Minibinder variants against a Micromonosporaceae ECF sigma factor

The target is an RNA polymerase sigma-70 factor of the ECF subfamily, from Micromonosporaceae, modelled with this sequence: MPAQARIELTREQLAEFAAFYEGDFTPLVGLLIRSGASRDEAQDVAQEAMQVTLTNWPGVQSPKAFVRTVALRTLRRSWRVTQRDISAGKRVAQDAMTAAFDANEDIEEAIRMLRMLPEAQRVAFALHHDGYGHAEIAEITGQHRDTVRSNLRHARQKLLRMLNPDSTRKEANHGP

The starting design is a 64-residue minibinder: MVERLVAAETDEEFRQIAREAPSALELYREFRAYAERSGDPELEEKAERFRRVVLDHFIDFIGV

Modelled complex:
Amino acid sequence: MPAQARIELTREQLAEFAAFYEGDFTPLVGLLIRSGASRDEAQDVAQEAMQVTLTNWPGVQSPKAFVRTVALRTLRRSWRVTQRDISAGKRVAQDAMTAAFDANEDIEEAIRMLRMLPEAQRVAFALHHDGYGHAEIAEITGQHRDTVRSNLRHARQKLLRMLNPDSTRKEANHGP
Amino acid sequence: MVERLVAAETDEEFRQIAREAPSALELYREFRAYAERSGDPELEEKAERFRRVVLDHFIDFIGV
């Protein structure tokens, strides 16, 4: 006999949540970093979002979408309170690089590139990278589906362009 | 290594090369320059495929 049974959830509900937590905590942290959070911030927000999800577990129909909605709203609220200014992107980028994987130049550059995207594009791209379709992204973020498609296209185009350090070919020095 | 990118035929081969490179970004830039200098449309297409692989490679490492 367990020393103490959980009053709020059945054994099966607890096992379901535990499996969800184990499978989704790390991907959730990654989503938050791709969305603009520092490493410490992402872990704190992910833990908080998982606690909210546990509290609501019996009523949660789409747990991956639910926890991401909670996490992203928590992160955005945190940024307003701390006055994290996106227009001062240098400070935000420095925080991410300080908390990120400084030993790997590619990771540092990827974080810098993501931070140059507008927030809506960055968040949509991060969710799409996690495997969410346009309808799911729209539901999680509150964006219209047409806006999601446009944000994803623009995000990918900007990121691919940033990988090309020389875009003078677009000037068509010898073309038109 | 640029020679391995020239020989690669699949996205999996490109992904493996990106994983092994000390900097996938610098390898891509080197390969793109090589492909542009060659004027070979097949190599330019490979460079574009590798650029997309490198982008996904970067994003996969964030969050671990």

The site is mostly helical. Target residues Ile33, Ile107, Ala110, Ile111, Leu114, Phe125, Leu159, Leu160 and Leu163 supply a nonpolar surface, accompanied by the polar Arg34, Asp106, His129, Arg156 and Asn164. The binder meets it mainly with its third and fourth helices. Nothing here is measured in the laboratory; all structures and effects on binding are computed. Each round is compared with the working design, meaning the best variant up to that point.

Round 1 modifies the binder through Arg52Glu, and its predicted affinity for the target rises sharply. Arg52, on the binder's fourth helix, only grazes target Arg156 and Leu160, whereas Glu52 forms a salt bridge with the former and rests against the latter. Binder Arg29 also gains a hydrogen bond to the backbone of target Leu163. The benefit may come from removing a long, positive side chain from beside a target arginine as much as from the new charge pair. The mutation is carried forward.

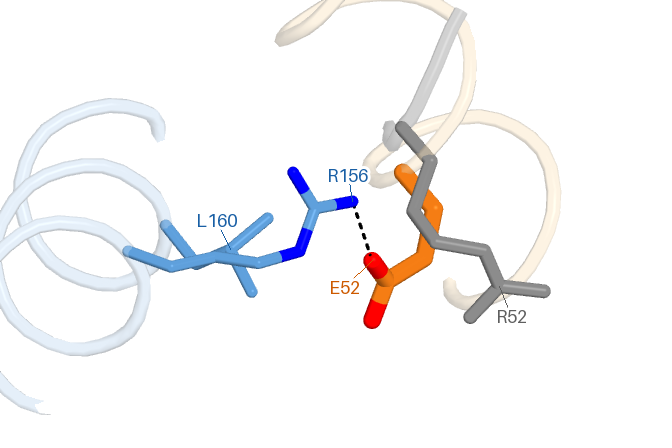
Arg52Glu is shown with the old side chain in gray, the new one in orange, and target Arg156 and Leu160 in blue. The close-ups each come from a single predicted structure, whose polar contacts are dashed; the text goes by what most predictions agree on, which may be fewer bonds.

In round 2, Phe61Leu together with Val64Gln is likely an improvement. On the fourth helix, Leu61 keeps the phenylalanine's contact with target Ile107 and adds target Asp106. At the binder's tip, Val64 lightly brushes target Thr26, while Gln64 has no lasting partner. Binder Val54 also comes to lie against target Leu163. A flexible leucine may settle better than a ring, and glutamine suits an exposed end, but their contributions cannot be separated. Both join the working design.

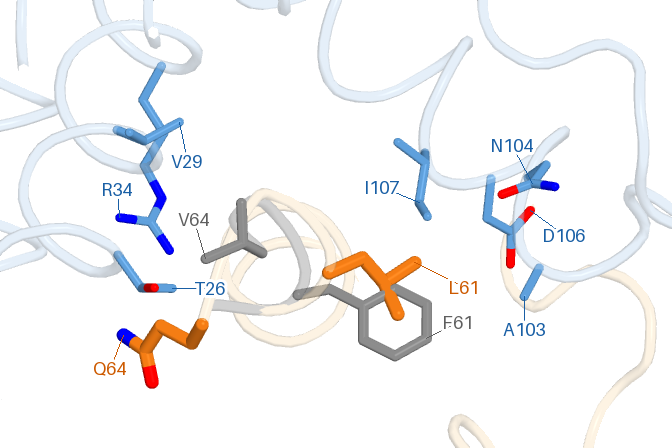
Phe61Leu and Val64Gln are shown with target residues including Thr26, Asp106 and Ile107.

According to the structural model, Glu52Phe in round 3 greatly decreases binding to the target. The ring lies against target Arg156 and Leu160 but cannot form the salt bridge. Its neighbors suffer too: binder Asp56 loses its own salt bridge to target Arg156, binder Leu55 leaves that arginine, and binder Arg51 no longer rests on target Asn164. A bulky group here appears to upset the surrounding interface, and Glu52 stays.

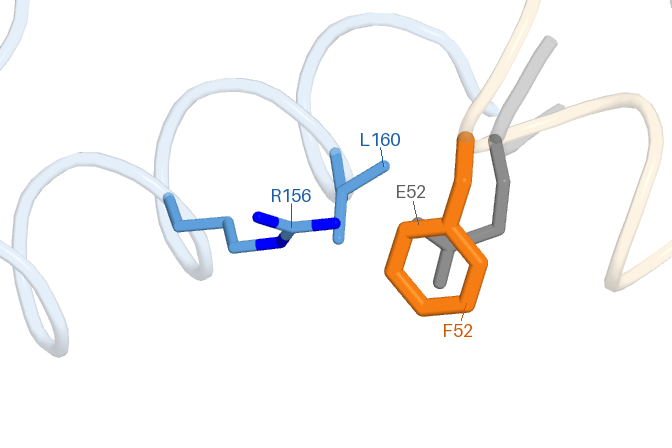
Glu52Phe is shown beside target Arg156 and Leu160.

With the working design as the baseline, Ile62Val in round 4 raises predicted affinity. Near the end of the fourth helix, Ile62 sits among target Ile33, Arg34, Ala110 and Ile111. Valine keeps these contacts and adds target Leu114, although the hydrogen bond from its backbone to target Arg34 is lost. Being one carbon smaller, it may let the helix seat more comfortably in this largely nonpolar pocket. Val62 is kept.

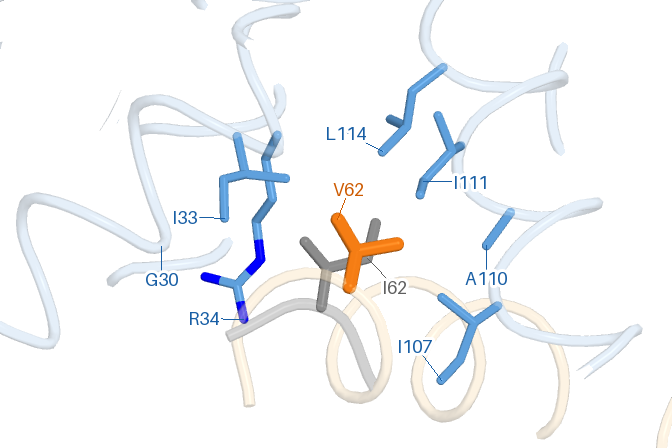
Ile62Val is shown among target residues including Ile33, Arg34, Ala110, Ile111 and Leu114.

Round 5 sets Leu25Tyr with Glu52Trp against the working design, and the predicted advantage lies heavily with the working design. On the third helix, Leu25 touches target Glu109 and Leu163, of which Tyr25 retains only Leu163. Trp52 trades the salt bridge for simple contact with target Arg156 and remains against target Leu160. Hydrogen bonds from binder Tyr28 and Arg51 to target Asn164 disappear, as does the one from binder Arg29 to the target Leu163 backbone. Either large ring could be responsible, and neither is kept.

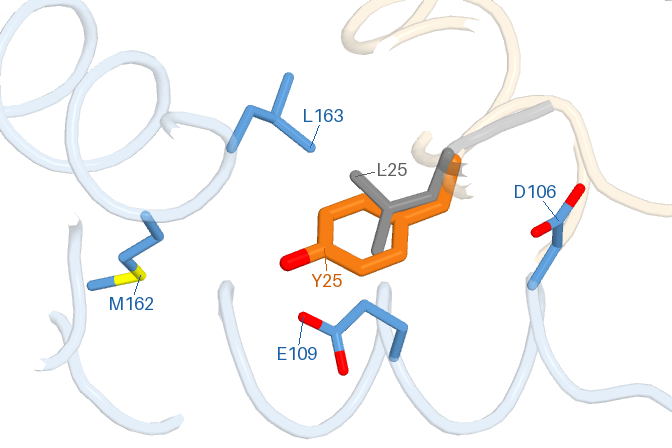
Leu25Tyr is shown with target Asp106, Glu109, Met162 and Leu163.

In round 6, Arg51Gln is predicted to reduce affinity relative to the working design. Arg51, on the fourth helix, lies along target Leu160, Leu163 and Asn164, and hydrogen bonds to Asn164 and to the Leu160 backbone. The shorter glutamine preserves only the interactions with Leu160. Its lack of reach to the other residues plausibly accounts for the cost in this setting, and Arg51 remains.

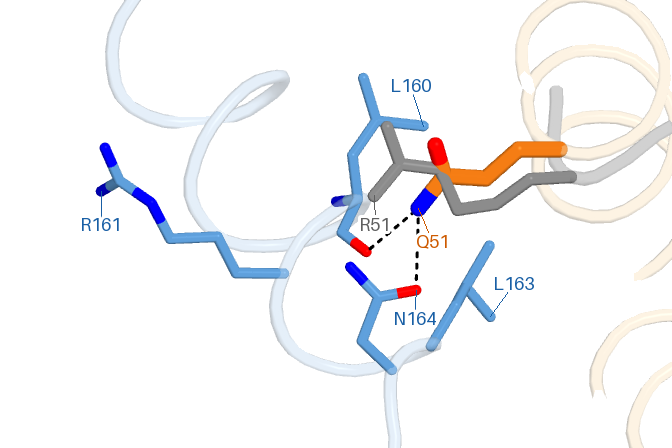
Arg51Gln is shown with target Leu160, Arg161, Leu163 and Asn164.

Round 7 alters the binder through Arg32Trp, and its computed affinity falls. From the third helix, Arg32 leans on target Asn164 and hydrogen bonds to it. Tryptophan gives up both interactions and makes only glancing contact with target Lys170. The large ring seems to find no firm substitute for the lost hold on this target loop, so the mutation is dropped.

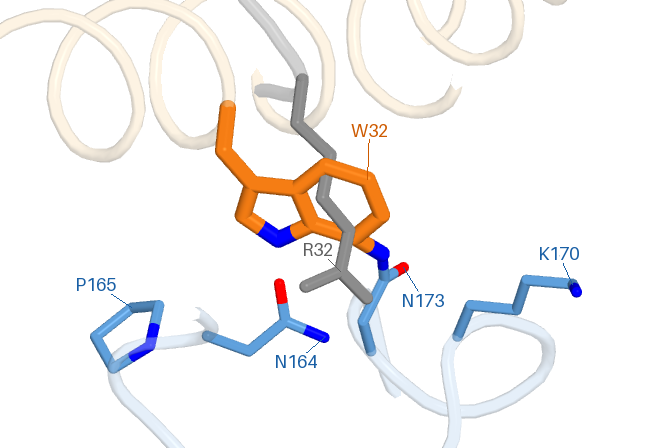
Arg32Trp is shown with target Asn164, Pro165, Lys170 and Asn173.

Arg32Gly, in round 8, is likely a major setback. Glycine has no side chain to offer target Asn164 and makes no stable contact with the target. Although binder Leu55 gains target Leu163, binder Arg51 loses that residue along with its hydrogen bonds to target Leu160 and Asn164. Glycine also tends to destabilize helices, which may explain why the damage spreads beyond the mutated position. Arg32 is retained.

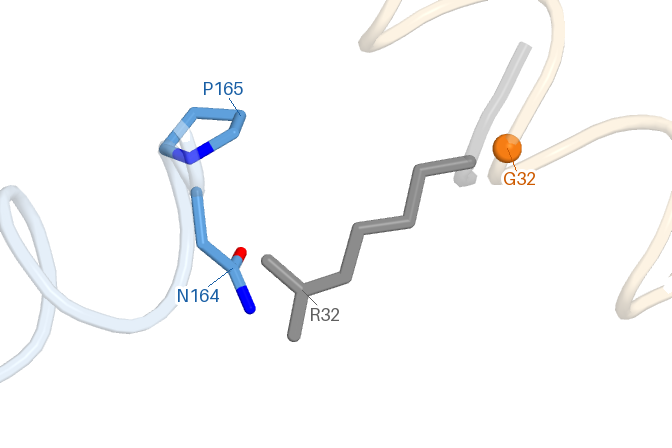
Arg32Gly is shown with target Asn164 and Pro165.

The model indicates that Arg29Ile, in round 9, strongly decreases binding. Arg29, on the third helix, donates hydrogen bonds to the backbone of target Met162 and Leu163 and touches target Pro165. Isoleucine keeps the proline contact, but its side chain cannot hydrogen bond. The bonds from binder Ser23 to target Asp106 and from binder Arg51 to target Asn164 also vanish. A new salt bridge between binder Arg32 and target Asp166 apparently fails to offset these polar losses, and the mutation is not kept.

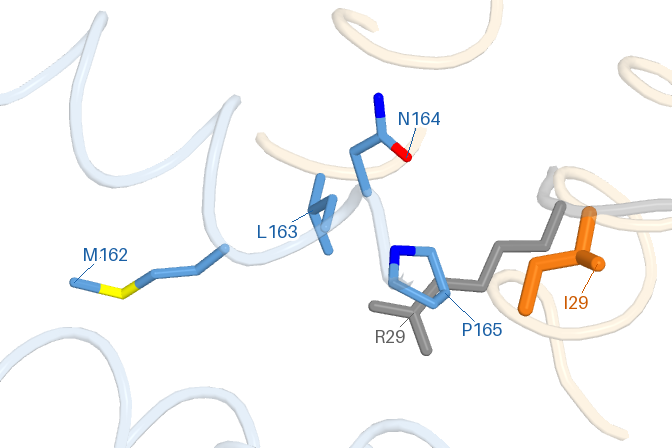
Arg29Ile is shown with target Met162, Leu163, Asn164 and Pro165.

Taking the working design as the baseline, Glu52Trp alone in round 10 lowers predicted affinity by a wide margin. Tryptophan lies on target Arg156 and Leu160 without the glutamate's salt bridge. Binder Leu55 and Asp56 both lose hold of target Arg156, and binder Arg51 loses its hydrogen bond to target Asn164. The resemblance to Glu52Phe suggests that aromatic bulk is disruptive here. Glu52Trp is discarded, and since it could account for round 5 by itself, the effect of Leu25Tyr stays unresolved.

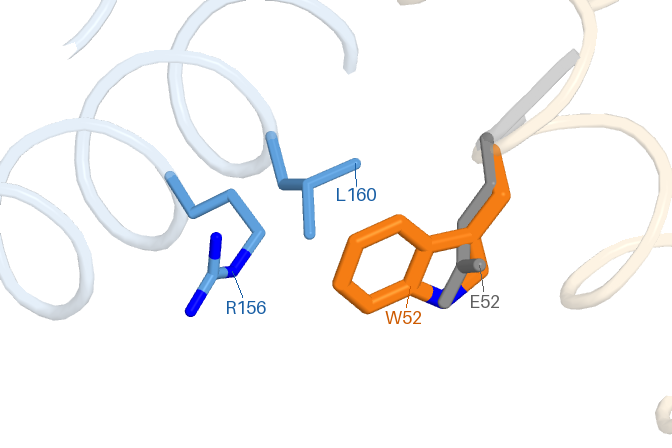
Glu52Trp is shown beside target Arg156 and Leu160.

Round 11 compares Val62Phe with the working design, and modelled binding favors the working design by far. Phenylalanine touches the same target residues as valine, namely Ile33, Arg34, Ala110, Ile111 and Leu114, but the backbone of binder Ile59 loses its hydrogen bond to target Arg34. The ring is probably too large for the pocket and displaces the adjoining part of the helix. Val62 stays.

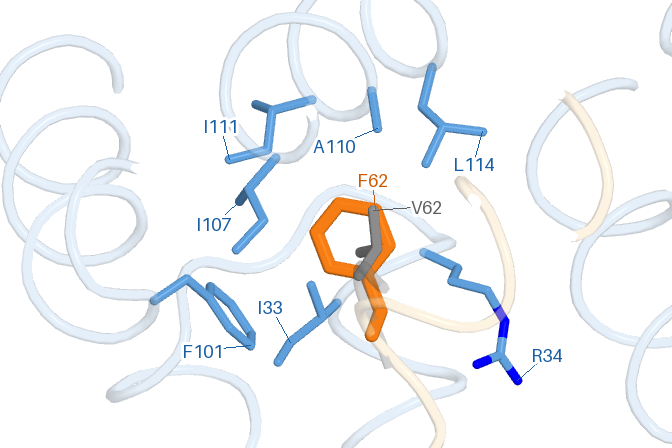
Val62Phe is shown among target residues including Ile33, Arg34, Ala110, Ile111 and Leu114.

In round 12, Phe58Leu with Ile59Phe is predicted to leave affinity about where it is. Both lie on the fourth helix. Phe58 spans target Asp106, Glu109, Ala110, Met113 and Leu163, while Leu58 reaches only Asp106. Phe59 keeps the isoleucine's contacts with target Arg34, Leu114, Phe125 and His129 and adds Leu159, but loses the backbone hydrogen bond to Arg34. Binder Leu25 and Arg29 part from target Leu163, and binder Leu55 gains it while leaving target Arg156. The mutations may offset each other or may each matter little; neither is carried forward.

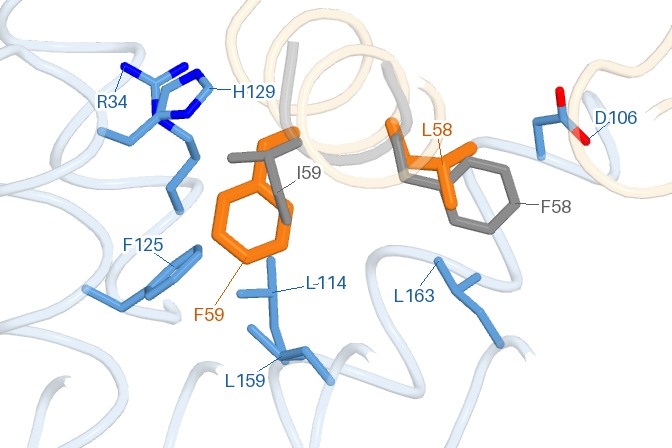
Phe58Leu and Ile59Phe are shown with target residues including Arg34, Asp106, Phe125, His129 and Leu159.

Round 13 changes the binder through Leu25Phe and Val62Leu, and its expected affinity drops steeply. Phe25 meets target Glu109 and Leu163 just as leucine does, while Leu62 loses target Ile33 and keeps the rest of the pocket. Hydrogen bonds from binder Arg29 to target Leu163 and from the binder Ile59 backbone to target Arg34 are lost. The latter loss echoes Val62Phe and hints at poor fit at position 62, though Leu25Phe may share the blame. Both are set aside.

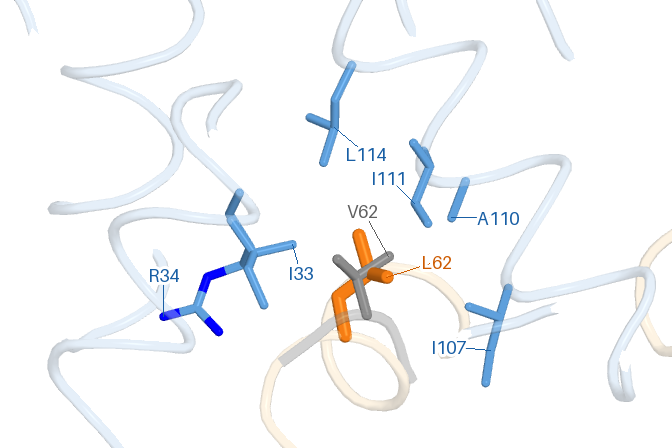
Val62Leu is shown with target Ile33, Arg34, Ile107, Ala110, Ile111 and Leu114.

Ala24Lys, in round 14, is likely a setback. At the start of the third helix, either residue hydrogen bonds through its backbone to target Asp106, and the lysine gains no salt bridge with that aspartate. Binder Leu25 and Arg29 both lose their interactions with target Leu163. The cost may therefore be indirect, since the contact at position 24 does not explain it. Ala24 remains.

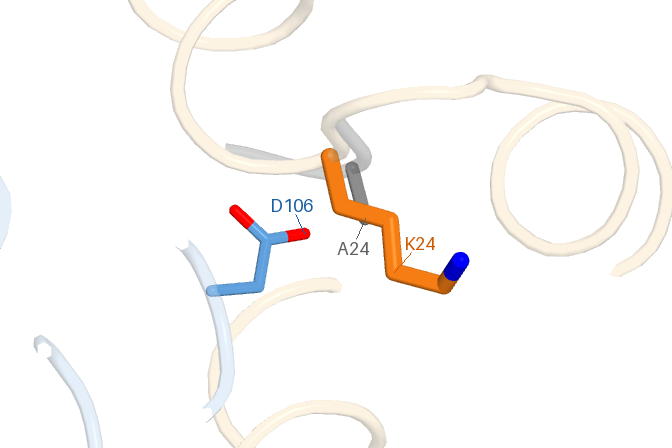
Ala24Lys is shown beside target Asp106.

According to the model, Phe58Ile in round 15 increases binding to the target. Isoleucine holds on to target Asp106, Ala110 and Met113 but gives up Glu109 and Leu163. Binder Leu25 shifts from target Leu163 to Asp106, and binder Arg29 loses its hydrogen bond to target Leu163 and its contact with Pro165. These changes are mostly losses and do not explain the gain, although a compact, branched side chain may fit the target helix better than a ring. Ile58 enters the working design.

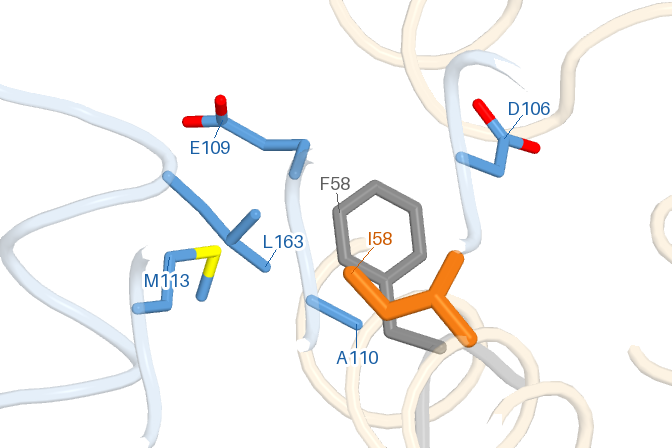
Phe58Ile is shown with target Asp106, Glu109, Ala110, Met113 and Leu163.

Against this updated working design, Arg32Phe in round 16 keeps predicted affinity near baseline. The arginine's hydrogen bond and contact with target Asn164 give way to a ring resting on target Pro165. Aromatic rings often pair well with proline, so this may be compensation that tryptophan and glycine do not obtain, although those variants have a different residue at binder position 58. Arg32 is left in place.

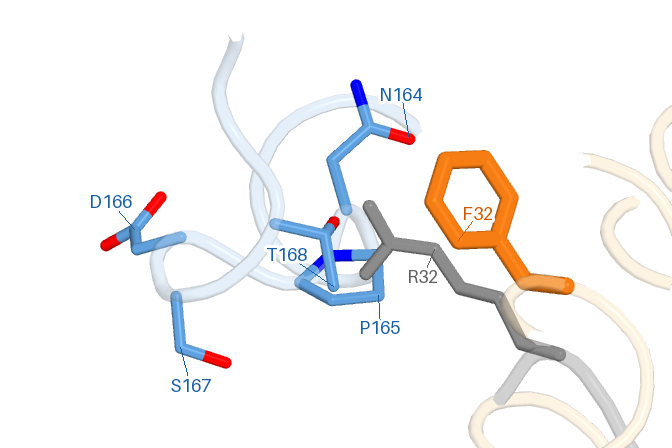
Arg32Phe is shown with target residues including Asn164, Pro165 and Asp166.

Round 17 sets Glu52Ala against the working design, and predicted binding is roughly a tie. Alanine forms no salt bridge and scarcely reaches target Arg156 or Leu160. Binder Leu55 also leaves target Arg156, and binder Glu26 approaches the like charge of target Glu105. The salt bridge from position 52 thus looks dispensable here, suggesting that the gain in round 1 owes much to removing arginine. The working design keeps Glu52.

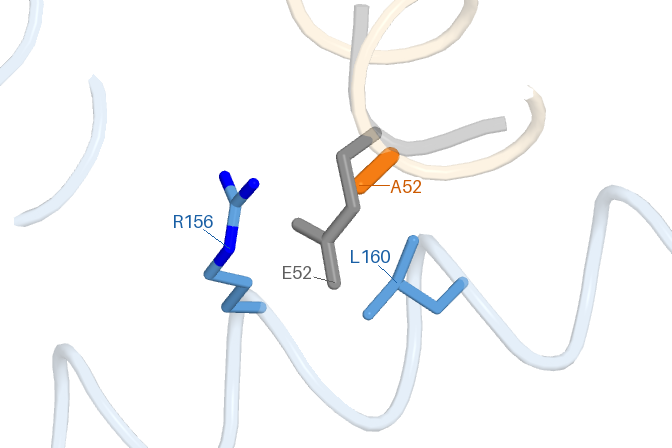
Glu52Ala is shown beside target Arg156 and Leu160.

In round 18, Arg51Trp is predicted to reduce affinity compared with the working design. Like arginine, tryptophan hydrogen bonds to the backbone of target Leu160 and lies against target Leu160, Leu163 and Asn164. The contacts offer no explanation for the decline, though a rigid ring may be harder to accommodate than a flexible chain. The mutation is not adopted.

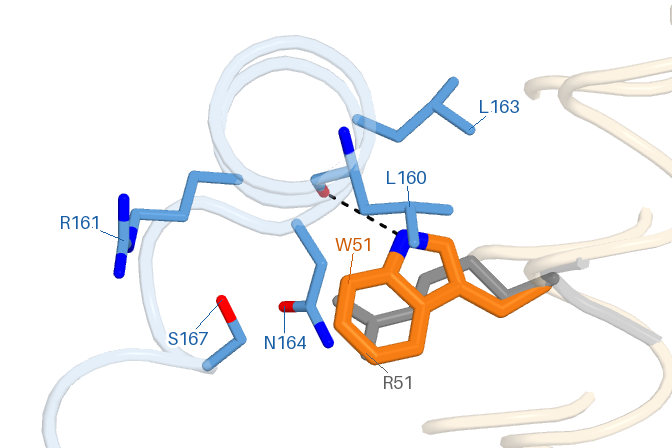
Arg51Trp is shown with target residues including Leu160, Leu163 and Asn164.

Round 19 applies Arg51Gln to the present working design, and computed affinity holds about steady. Glutamine keeps the hydrogen bond to the target Leu160 backbone and the contacts with Leu160 and Leu163, losing only Asn164. Binder Leu25 and Arg29 regain target Leu163, while binder Glu26 nears target Glu105. Unlike in round 6, the arginine has no hydrogen bond to Asn164 to forfeit and the glutamine reaches Leu163, which may be why the same mutation fares differently. Arg51 is retained.

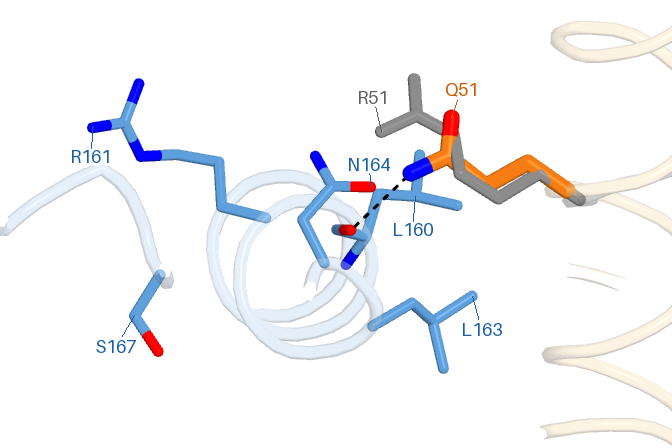
Arg51Gln is shown with target Leu160, Arg161, Leu163, Asn164 and Ser167.

The best design overall is that of round 15, carrying Arg52Glu, Phe58Ile, Phe61Leu, Ile62Val and Val64Gln. It is predicted to bind far better than the starting design, and its interface is modelled with confidence.

Its sequence is: MVERLVAAETDEEFRQIAREAPSALELYREFRAYAERSGDPELEEKAERFREVVLDHIIDLVGQ

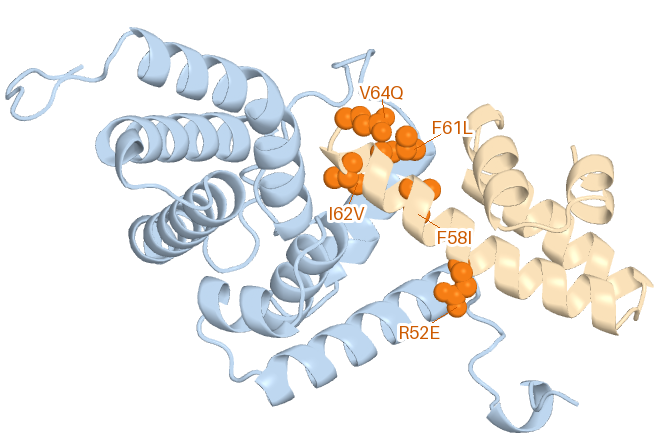
The final complex is shown with the target in pale blue, the binder in pale orange, and side chains that differ from the start as orange spheres.

Against this target, the predictions favor a fourth helix that presents moderately sized aliphatic side chains. Binder Leu55 covers target Leu159, Leu160 and Leu163, binder Ile58 meets target Ala110 and Met113, binder Ile59 meets target Leu114, Phe125 and His129, and binder Leu61 rests on target Ile107. Isoleucine is preferred to phenylalanine at position 58. In the pocket by target Ile33 and Ile111, position 62 does best with valine; phenylalanine should be avoided, and leucine is suspect. Facing target Arg156, where binder Asp56 forms a salt bridge, position 52 accepts glutamate or alanine, while arginine and large aromatic rings are strongly disfavored.

Around this core, the predictions favor keeping the polar attachments. Binder Ser23 and the Ala24 backbone hydrogen bond to target Asp106, and lysine at 24 is best avoided. The binder backbone at 59 and 60 engages target Arg34, and binder Asp60 bonds to target His129. Along the target stretch from Leu160 to Pro165, arginine serves well at binder positions 29, 32 and 51, although the evidence against isoleucine at 29 comes only from a design with Phe58. Position 32 tolerates phenylalanine in the best design, whereas tryptophan and especially glycine are costly where tried. Position 51 tolerates glutamine in only one of two settings and disfavors tryptophan. At these positions, the predictions favor a side chain that fits and leaves its neighbors' contacts intact over one that simply adds bulk.